# Reshaping a nanobody against a bacterial DUF4411 family protein

The target is a DUF4411 family protein from bacteria.

Target sequence: MDLREGPSTRIDLEEDVDVDLLRRVIEEGYARDLTDQEIEIIGRDPFLISHALKSPDQRCVVTAEISKPSKQRANRKVPDVCNDFGIRPMDSF

Starting nanobody, numbered sequentially along the chain: QVQLQESGGGLVQAGGSLRLSCAASGRTDSLKFMGWFRQAPGKEREFVAAVNLKIDYPYYADSVKGRFTISRDNAKNTVFLQMNSLKPEDTAVYYCAGSLSGPYSSSEEGYDYWGKGTQVTVSS

The predicted pose of the binder on its target:
């Protein structure tokens, strides 16, 4: 099963999310000084990426986003952030 | 372009501890992962531990979880393997490895640079 972060699964930051890892994903993958608007743009993408980072040999990130390496900050695409961290993005097709 | 040098190996009694070091030099800004493999006599080289250098996240083989800790010195391009509660089956040559690209792998084929190895011997 390639989708562990299904919409029906409630995310509990204290039990299922490594908060320090999530912070580093945001800071190193997007920016250290995101505005409130930028935080809204990236949405739950950092949670998905941090979960994949915990078990990269058993999971991949499935996304419909297309790589756009020139995008910066909150406009970075999931495949490009995943490549920075050495984890596999996979398209939904 | 990247050189890896292990140190800290030696002889230790079962239940003891050792700390291995791996110093990276050269064009180290291109490394994404550093880690440790080991090879016992007559066996294949096996994964021990690795750390994602961008986010300082560790990975461990099941056989060493809870006993070994991988870490790094942020001021130096050095990765450590703290080995506690050592057992005779931990006896092996330990190799430092570095990876330039993803994806993450626990297979030796995913690593581009290798040290010469350091011997760890655990006596019963």
């Amino acid at each position: 099963m390639d989708l562990r972060e299904g919409p029906s699964t409630r995310i509990d930051l204290e039990e299922d999310v490594d908060v320090d890892l999530l912070r580093r994903v945001i800071e190193e993958g997007y920016a250290r000084d995101l505005t409130d608007q930028e935080i809204e743009i990236i949405g739950r993408d950092p949670f998905l990426i941090s979960h994949a980072l915990k078990s990269p040999d058993q999971r991949c990130v499935v996304t419909a986003e297309i790589s756009k390496p020139s995008k910066q900050r909150a406009n970075r695409k999931v495949p490009d952030v995943c490549n920075d961290f050495g984890i596999r993005p996979m398209d939904s097709f | 372009q990247v050189q890896l040098q292990e140190s800290g190996g030696g002889l230790v009694q079962a239940g003891g501890s050792l700390r291995l070091s791996c110093a990276a030099s050269g064009r180290t800004d291109s490394l994404k992962f550093m880690g440790w493999f080991r090879q016992a006599p007559g066996k294949e080289r096996e994964f021990v531990a690795a750390v994602n250098l961008k986010i300082d996240y560790p990975y461990y083989a099941d056989s060493v979880k809870g006993r070994f800790t991988i870490s790094r010195d942020n001021a130096k391009n050095t990765v450590f393997l703290q080995m506690n509660s050592l057992k005779p089956e931990d006896t092996a040559v330990y190799y430092c490895a570095g990876s330039l690209s993803g994806p993450y792998s626990s297979s030796e084929e995913g690593y581009d640079y290798w040290g010469k190895g350091t011997q760890v011997t655990v006596s019963s």

All structures and binding effects here are computed, not measured.

## 1. Y57F/G102H

Problem: What does Y57F in the binder's CDR2 do alongside G102H in CDR3?

Solution: Predicted affinity falls. F57 extends from target L21 to R24, L53 and F85, and H102 hydrogen-bonds to target N83. However, the binder shifts, trading several contacts and losing the CDR1 hold of K32 and F33 on target N83 and G86. Neither substitution can be blamed alone, and the starting design stays.

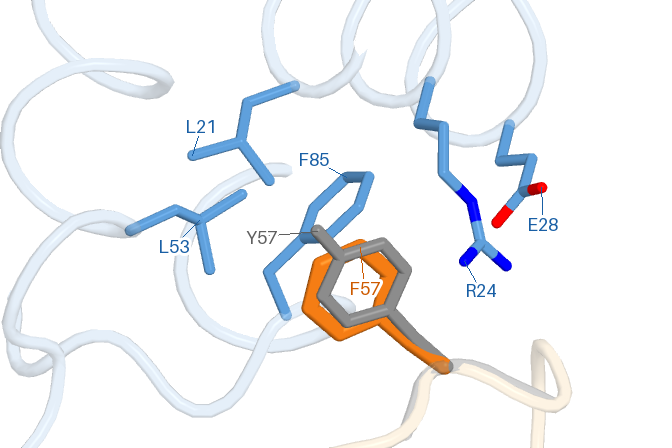
Y57F near target L21, R24, L53 and F85, with the old binder overlaid on the new pose (old side chain gray, new orange, target blue). These views use one predicted model apiece and draw its polar contacts as dashes; a bond that most other predictions lack is treated as absent in the text.

## 2. N52T/Y57F

Problem: How does the starting design respond to N52T/Y57F, both in CDR2?

Solution: The pair is predicted to be advantageous and becomes the best design so far. The pose shifts, and F57 again lies against target L21, R24, L53 and F85, a largely nonpolar patch that plausibly suits a phenyl ring. Where N52 bonded to the backbone of target F85, T52 bonds to that of D84 and rests against F85. Binder K54 gains a salt bridge to target D84.

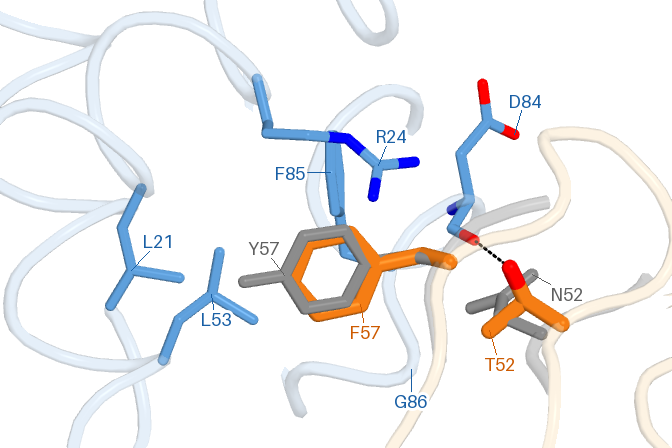
N52T/Y57F by target L21, R24, L53, D84 and F85, with the old binder overlaid on the new pose.

## 3. I55K/Y104S/S105A/S106T

Problem: What happens with I55K in CDR2 and Y104S/S105A/S106T in CDR3?

Solution: This mutant is computed to be highly unfavorable, and no reliable complex emerges. I55 had covered target D84 and F85, Y104 lay over target P56, D57 and G86, and S106 hydrogen-bonded to D57, which S105 only grazed. Losing hydrophobic and aromatic surface may be responsible.

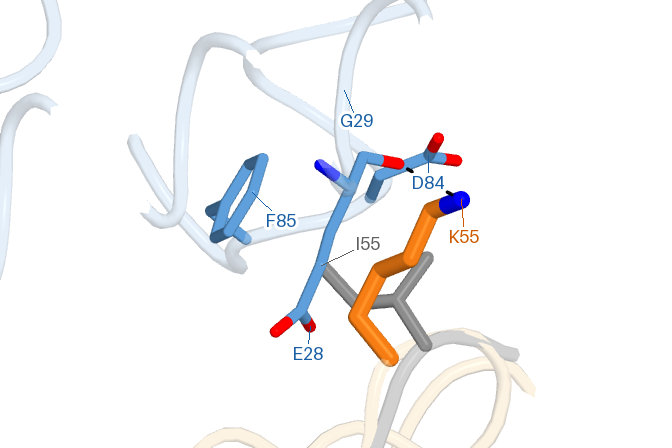
I55K near target E28, D84 and F85.

## 4. D29S/T52S/K54S/F57Y

Problem: What comes of D29S in CDR1 with T52S/K54S/F57Y in CDR2?

Solution: The set is predicted to be tolerated, without gain, and is not kept. S52 retains the bond to target D84's backbone, S54 replaces the salt bridge with hydrogen bonds, and Y57 still covers target R24, L53 and F85. Binder position 29 makes no lasting contact either way. Binder S106 loses its backbone bond to target D57.

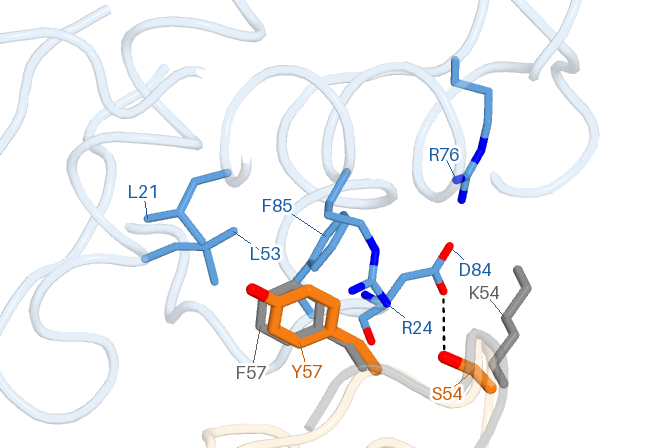
F57Y and K54S among target R24, L53, R76, D84 and F85.

## 5. S105A

Problem: Does the lone CDR3 substitution S105A matter?

Solution: Predicted affinity falls sharply, so serine stays. S105 only brushed target D57, and A105 has no steady partner. Neighboring S106 loses its backbone bond to D57, but so did the previous mutant, so the contacts do not explain a drop this large.

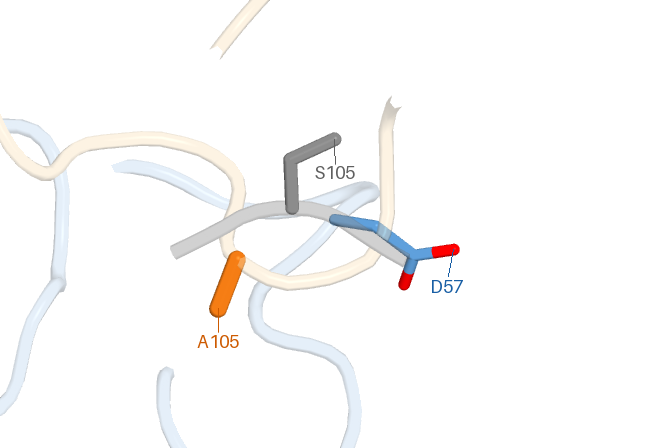
S105A beside target D57.

## 6. G102H

Problem: What does G102H do on the N52T/Y57F background?

Solution: It is computed to be favorable and is carried forward. Glycine made no lasting contact, whereas the histidine ring leans on target N83, probably adding useful surface. The contrast with the first mutant, which had N52, suggests that context matters.

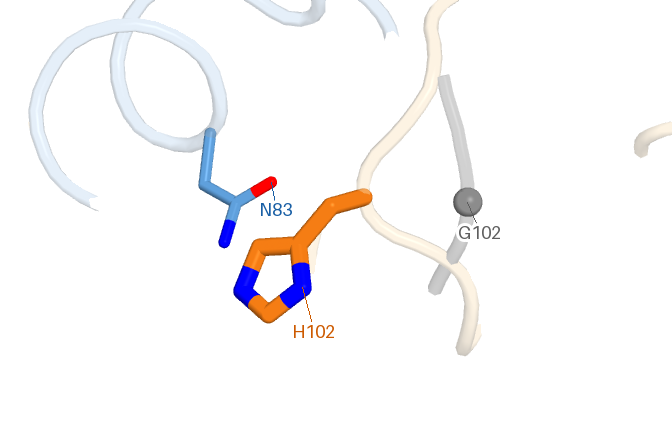
G102H beside target N83.

## 7. P103G

Problem: How does the best design so far take P103G in CDR3?

Solution: The substitution is predicted to be very damaging and is dropped. P103 rested against target R88, and with glycine the model finds no convincing pose. Lost packing or a looser loop could be the cause on this background.

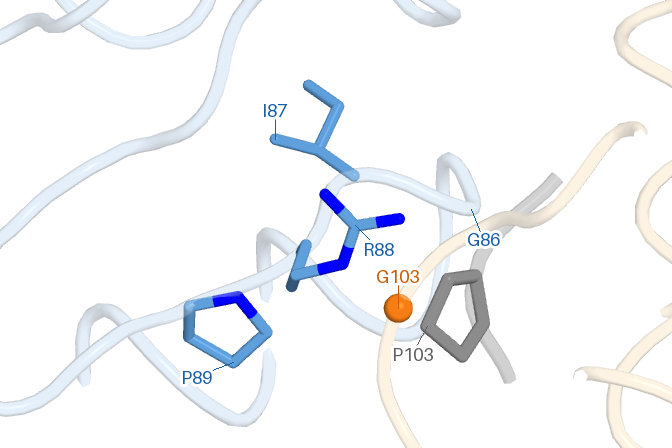
P103G near target G86, I87 and R88.

## 8. T52S/K54P

Problem: What is the effect of T52S/K54P in CDR2?

Solution: Predicted affinity drops steeply, leaving no trustworthy pose. Both original residues bonded to target D84. Since S52 appeared in the tolerated fourth mutant, proline is the likelier culprit: it offers D84 no hydrogen-bond donor and restricts the backbone.

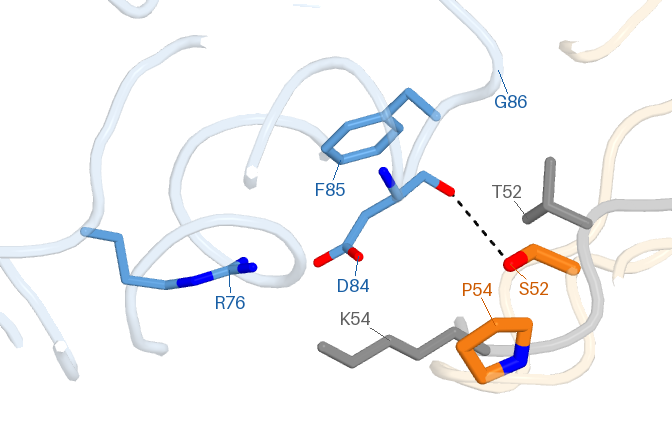
T52S/K54P near target R76, D84 and F85.

## 9. I55H/Y104R

Problem: How does the binder fare with I55H in CDR2 and Y104R in CDR3?

Solution: The pair is computed to be strongly unfavorable, with no dependable placement. Histidine is more polar than the isoleucine on target F85, and flexible arginine may be a poor stand-in for the ring over target P56 and G86. Their effects cannot be separated.

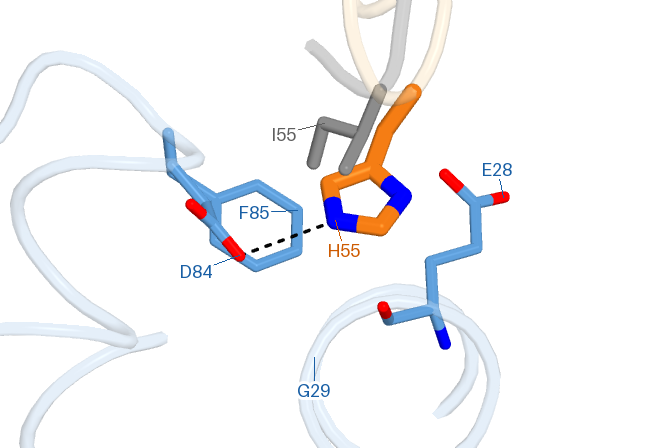
I55H near target E28, D84 and F85.

## 10. K54D/F57E

Problem: What if CDR2 takes the acidic substitutions K54D/F57E?

Solution: They are predicted to be severely damaging, and the binding mode becomes uncertain. D54 would put a negative charge by target D84, formerly lysine's salt-bridge partner. E57 would bring another to the greasy surface of target L53 and F85.

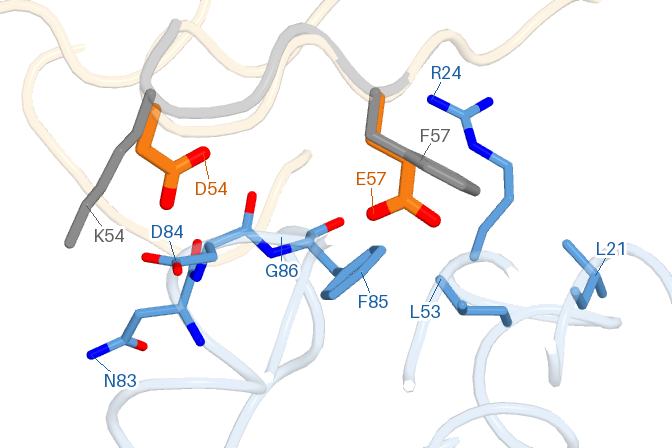
K54D/F57E overlaid on the earlier pose, near target R24, L53, D84 and F85.

## 11. T52I/I55V/F57W/Y104K

Problem: What follows from T52I/I55V/F57W in CDR2 plus Y104K in CDR3?

Solution: Predicted affinity plunges, and no credible complex remains. The mutant removes T52's hydroxyl near target D84, resizes the other side chains around target F85 and takes Y104's ring off target P56. Any of these could contribute.

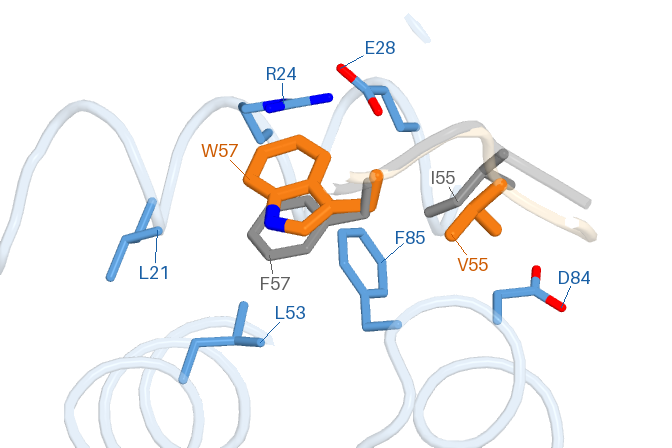
F57W and I55V overlaid on the earlier pose, near target R24, L53, D84 and F85.

## 12. S105H

Problem: What does a histidine do at binder position 105, in S105H?

Solution: It is computed to be very unfavorable. H105 makes more contact than serine did, lying against target P56 and D57 and bonding to D57 through its backbone. Its neighbors seem to pay: P103 leaves target R88, and Y104 loses both P56 and its backbone bond with target G86.

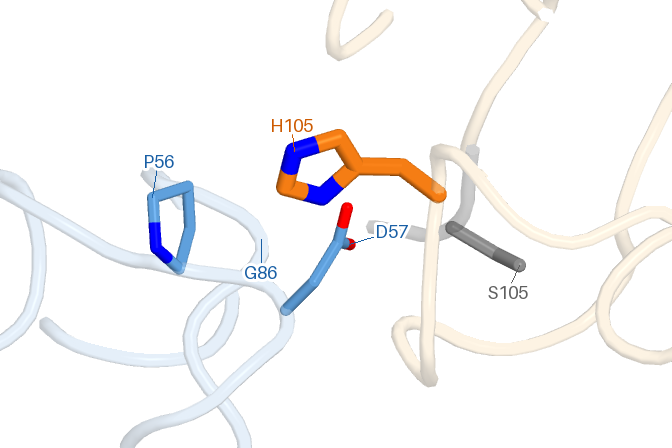
S105H near target P56, D57 and G86.

## 13. T52Y

Problem: How does T52Y play out in CDR2?

Solution: This substitution is predicted to be highly damaging, with no reliable pose. Threonine sat against target F85 while bonding to the backbone of D84, and tyrosine is probably too large for that spot.

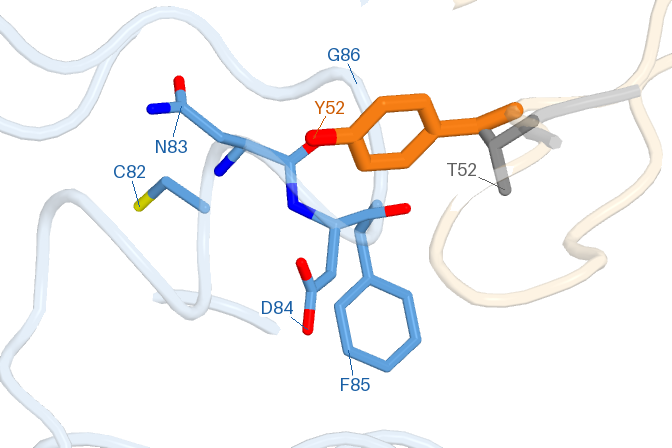
T52Y overlaid on the earlier pose, near target N83, D84, F85 and G86.

## 14. D56G/E109G

Problem: What about D56G in CDR2 with E109G in CDR3?

Solution: Predicted affinity rises, making this the best design so far. Contacts do not explain it: binder D56 only skimmed target R24, and neither E109 nor the new glycines touch the target steadily. Less negative charge or freer loops might help.

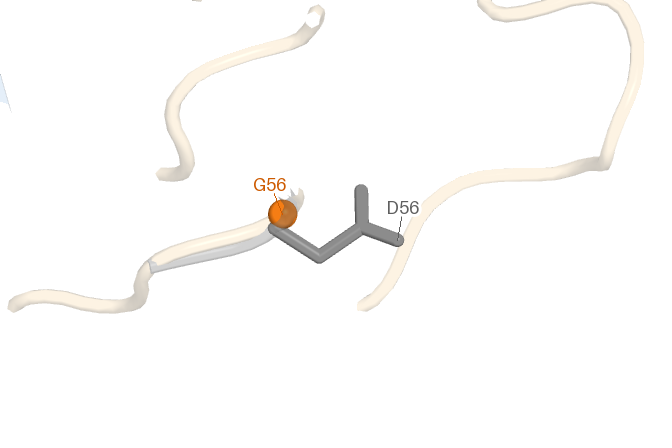
D56G, with no target residue close enough to draw.

## 15. F57Y/H102R/P103Y/S106P

Problem: What results from F57Y in CDR2 and H102R/P103Y/S106P in CDR3?

Solution: The combination is computed to be strongly unfavorable. Y57 and R102 keep their predecessors' partners, but Y103 hardly reaches target R88, and P106 sits on target G86 instead of bonding to D57. Although binder S105 and S107 now bond to D57, E108 brings a like charge near it. Y104 loses target P56, D57 and its backbone bond with G86, plausibly a major cost.

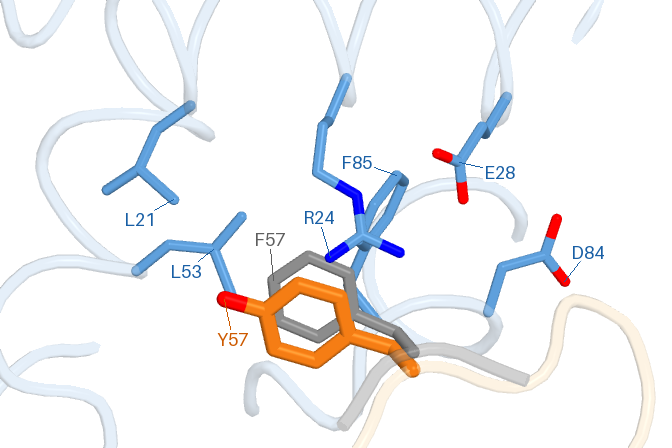
F57Y among target R24, L53 and F85.

## 16. K54S/P58A/P103G/S106P

Problem: How do K54S/P58A in CDR2 and P103G/S106P in CDR3 work together?

Solution: They are predicted to be advantageous, and all are kept. S54 hydrogen-bonds to target D84, giving up the salt bridge but also lysine's positive charge near target R76. A58 loses a faint contact with target R24, G103 only grazes target G86 and R88, and P106 packs against target D57 in place of serine's hydrogen bonds. Y104 gains a backbone bond to R88. P103G was very damaging alone, so the other changes apparently accommodate it, though none can be credited individually.

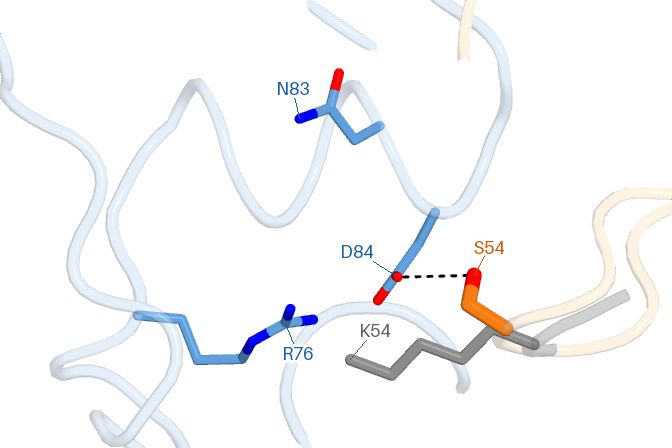
K54S near target R76, N83 and D84.

## 17. F57D/Y59L/G103Y/P106K

Problem: What happens with F57D/Y59L in CDR2 and G103Y/P106K in CDR3?

Solution: Predicted affinity falls a long way, with no convincing pose, and the mutant is discarded. It removes F57's ring from target L53 and F85, along with the Y59 side chain that covered target P56 and bonded to F85's backbone. Added bulk near target R88 and the loss of P106 against target D57 may also contribute.

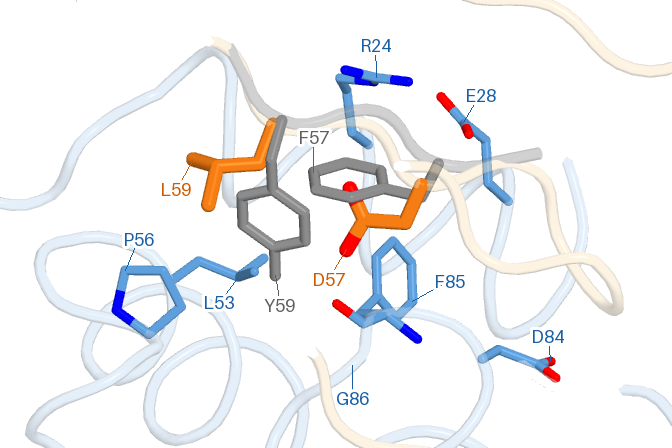
F57D/Y59L overlaid on the earlier pose, near target R24, L53, P56 and F85.

## What this target wants

The best design overall is mutant 16, with a confidently modelled interface and much higher predicted affinity than the start. It carries N52T/K54S/D56G/Y57F/P58A/G102H/P103G/S106P/E109G.

Final sequence: QVQLQESGGGLVQAGGSLRLSCAASGRTDSLKFMGWFRQAPGKEREFVAAVTLSIGFAYYADSVKGRFTISRDNAKNTVFLQMNSLKPEDTAVYYCAGSLSHGYSPSEGGYDYWGKGTQVTVSS

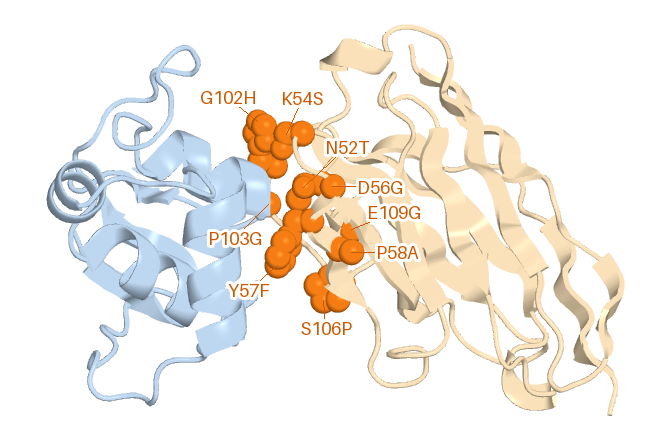
The final complex, with the target pale blue, the binder pale orange and side chains that differ from the start as orange spheres.

In CDR2, the predictions favor small hydroxyl-bearing residues at 52 and 54 for target D84, hydrophobic I55 against D84 and F85, and an aromatic ring at 57 over target R24, L53 and F85. Y59 covers target P56 and bonds to F85's backbone.

In CDR3, they favor H102 against target N83 and Y104 across target P56, D57 and G86, with its backbone bonded to G86 and R88. Serine is preferred at 105, while G103 and P106 are supported only in the final combination.

The predictions argue against bulk at binder position 52, alanine or histidine at 105, and changes that dislodge Y104. Acids at 54 or 57, proline at 54 and polar replacements for I55 also look risky, although these appear only alongside other substitutions.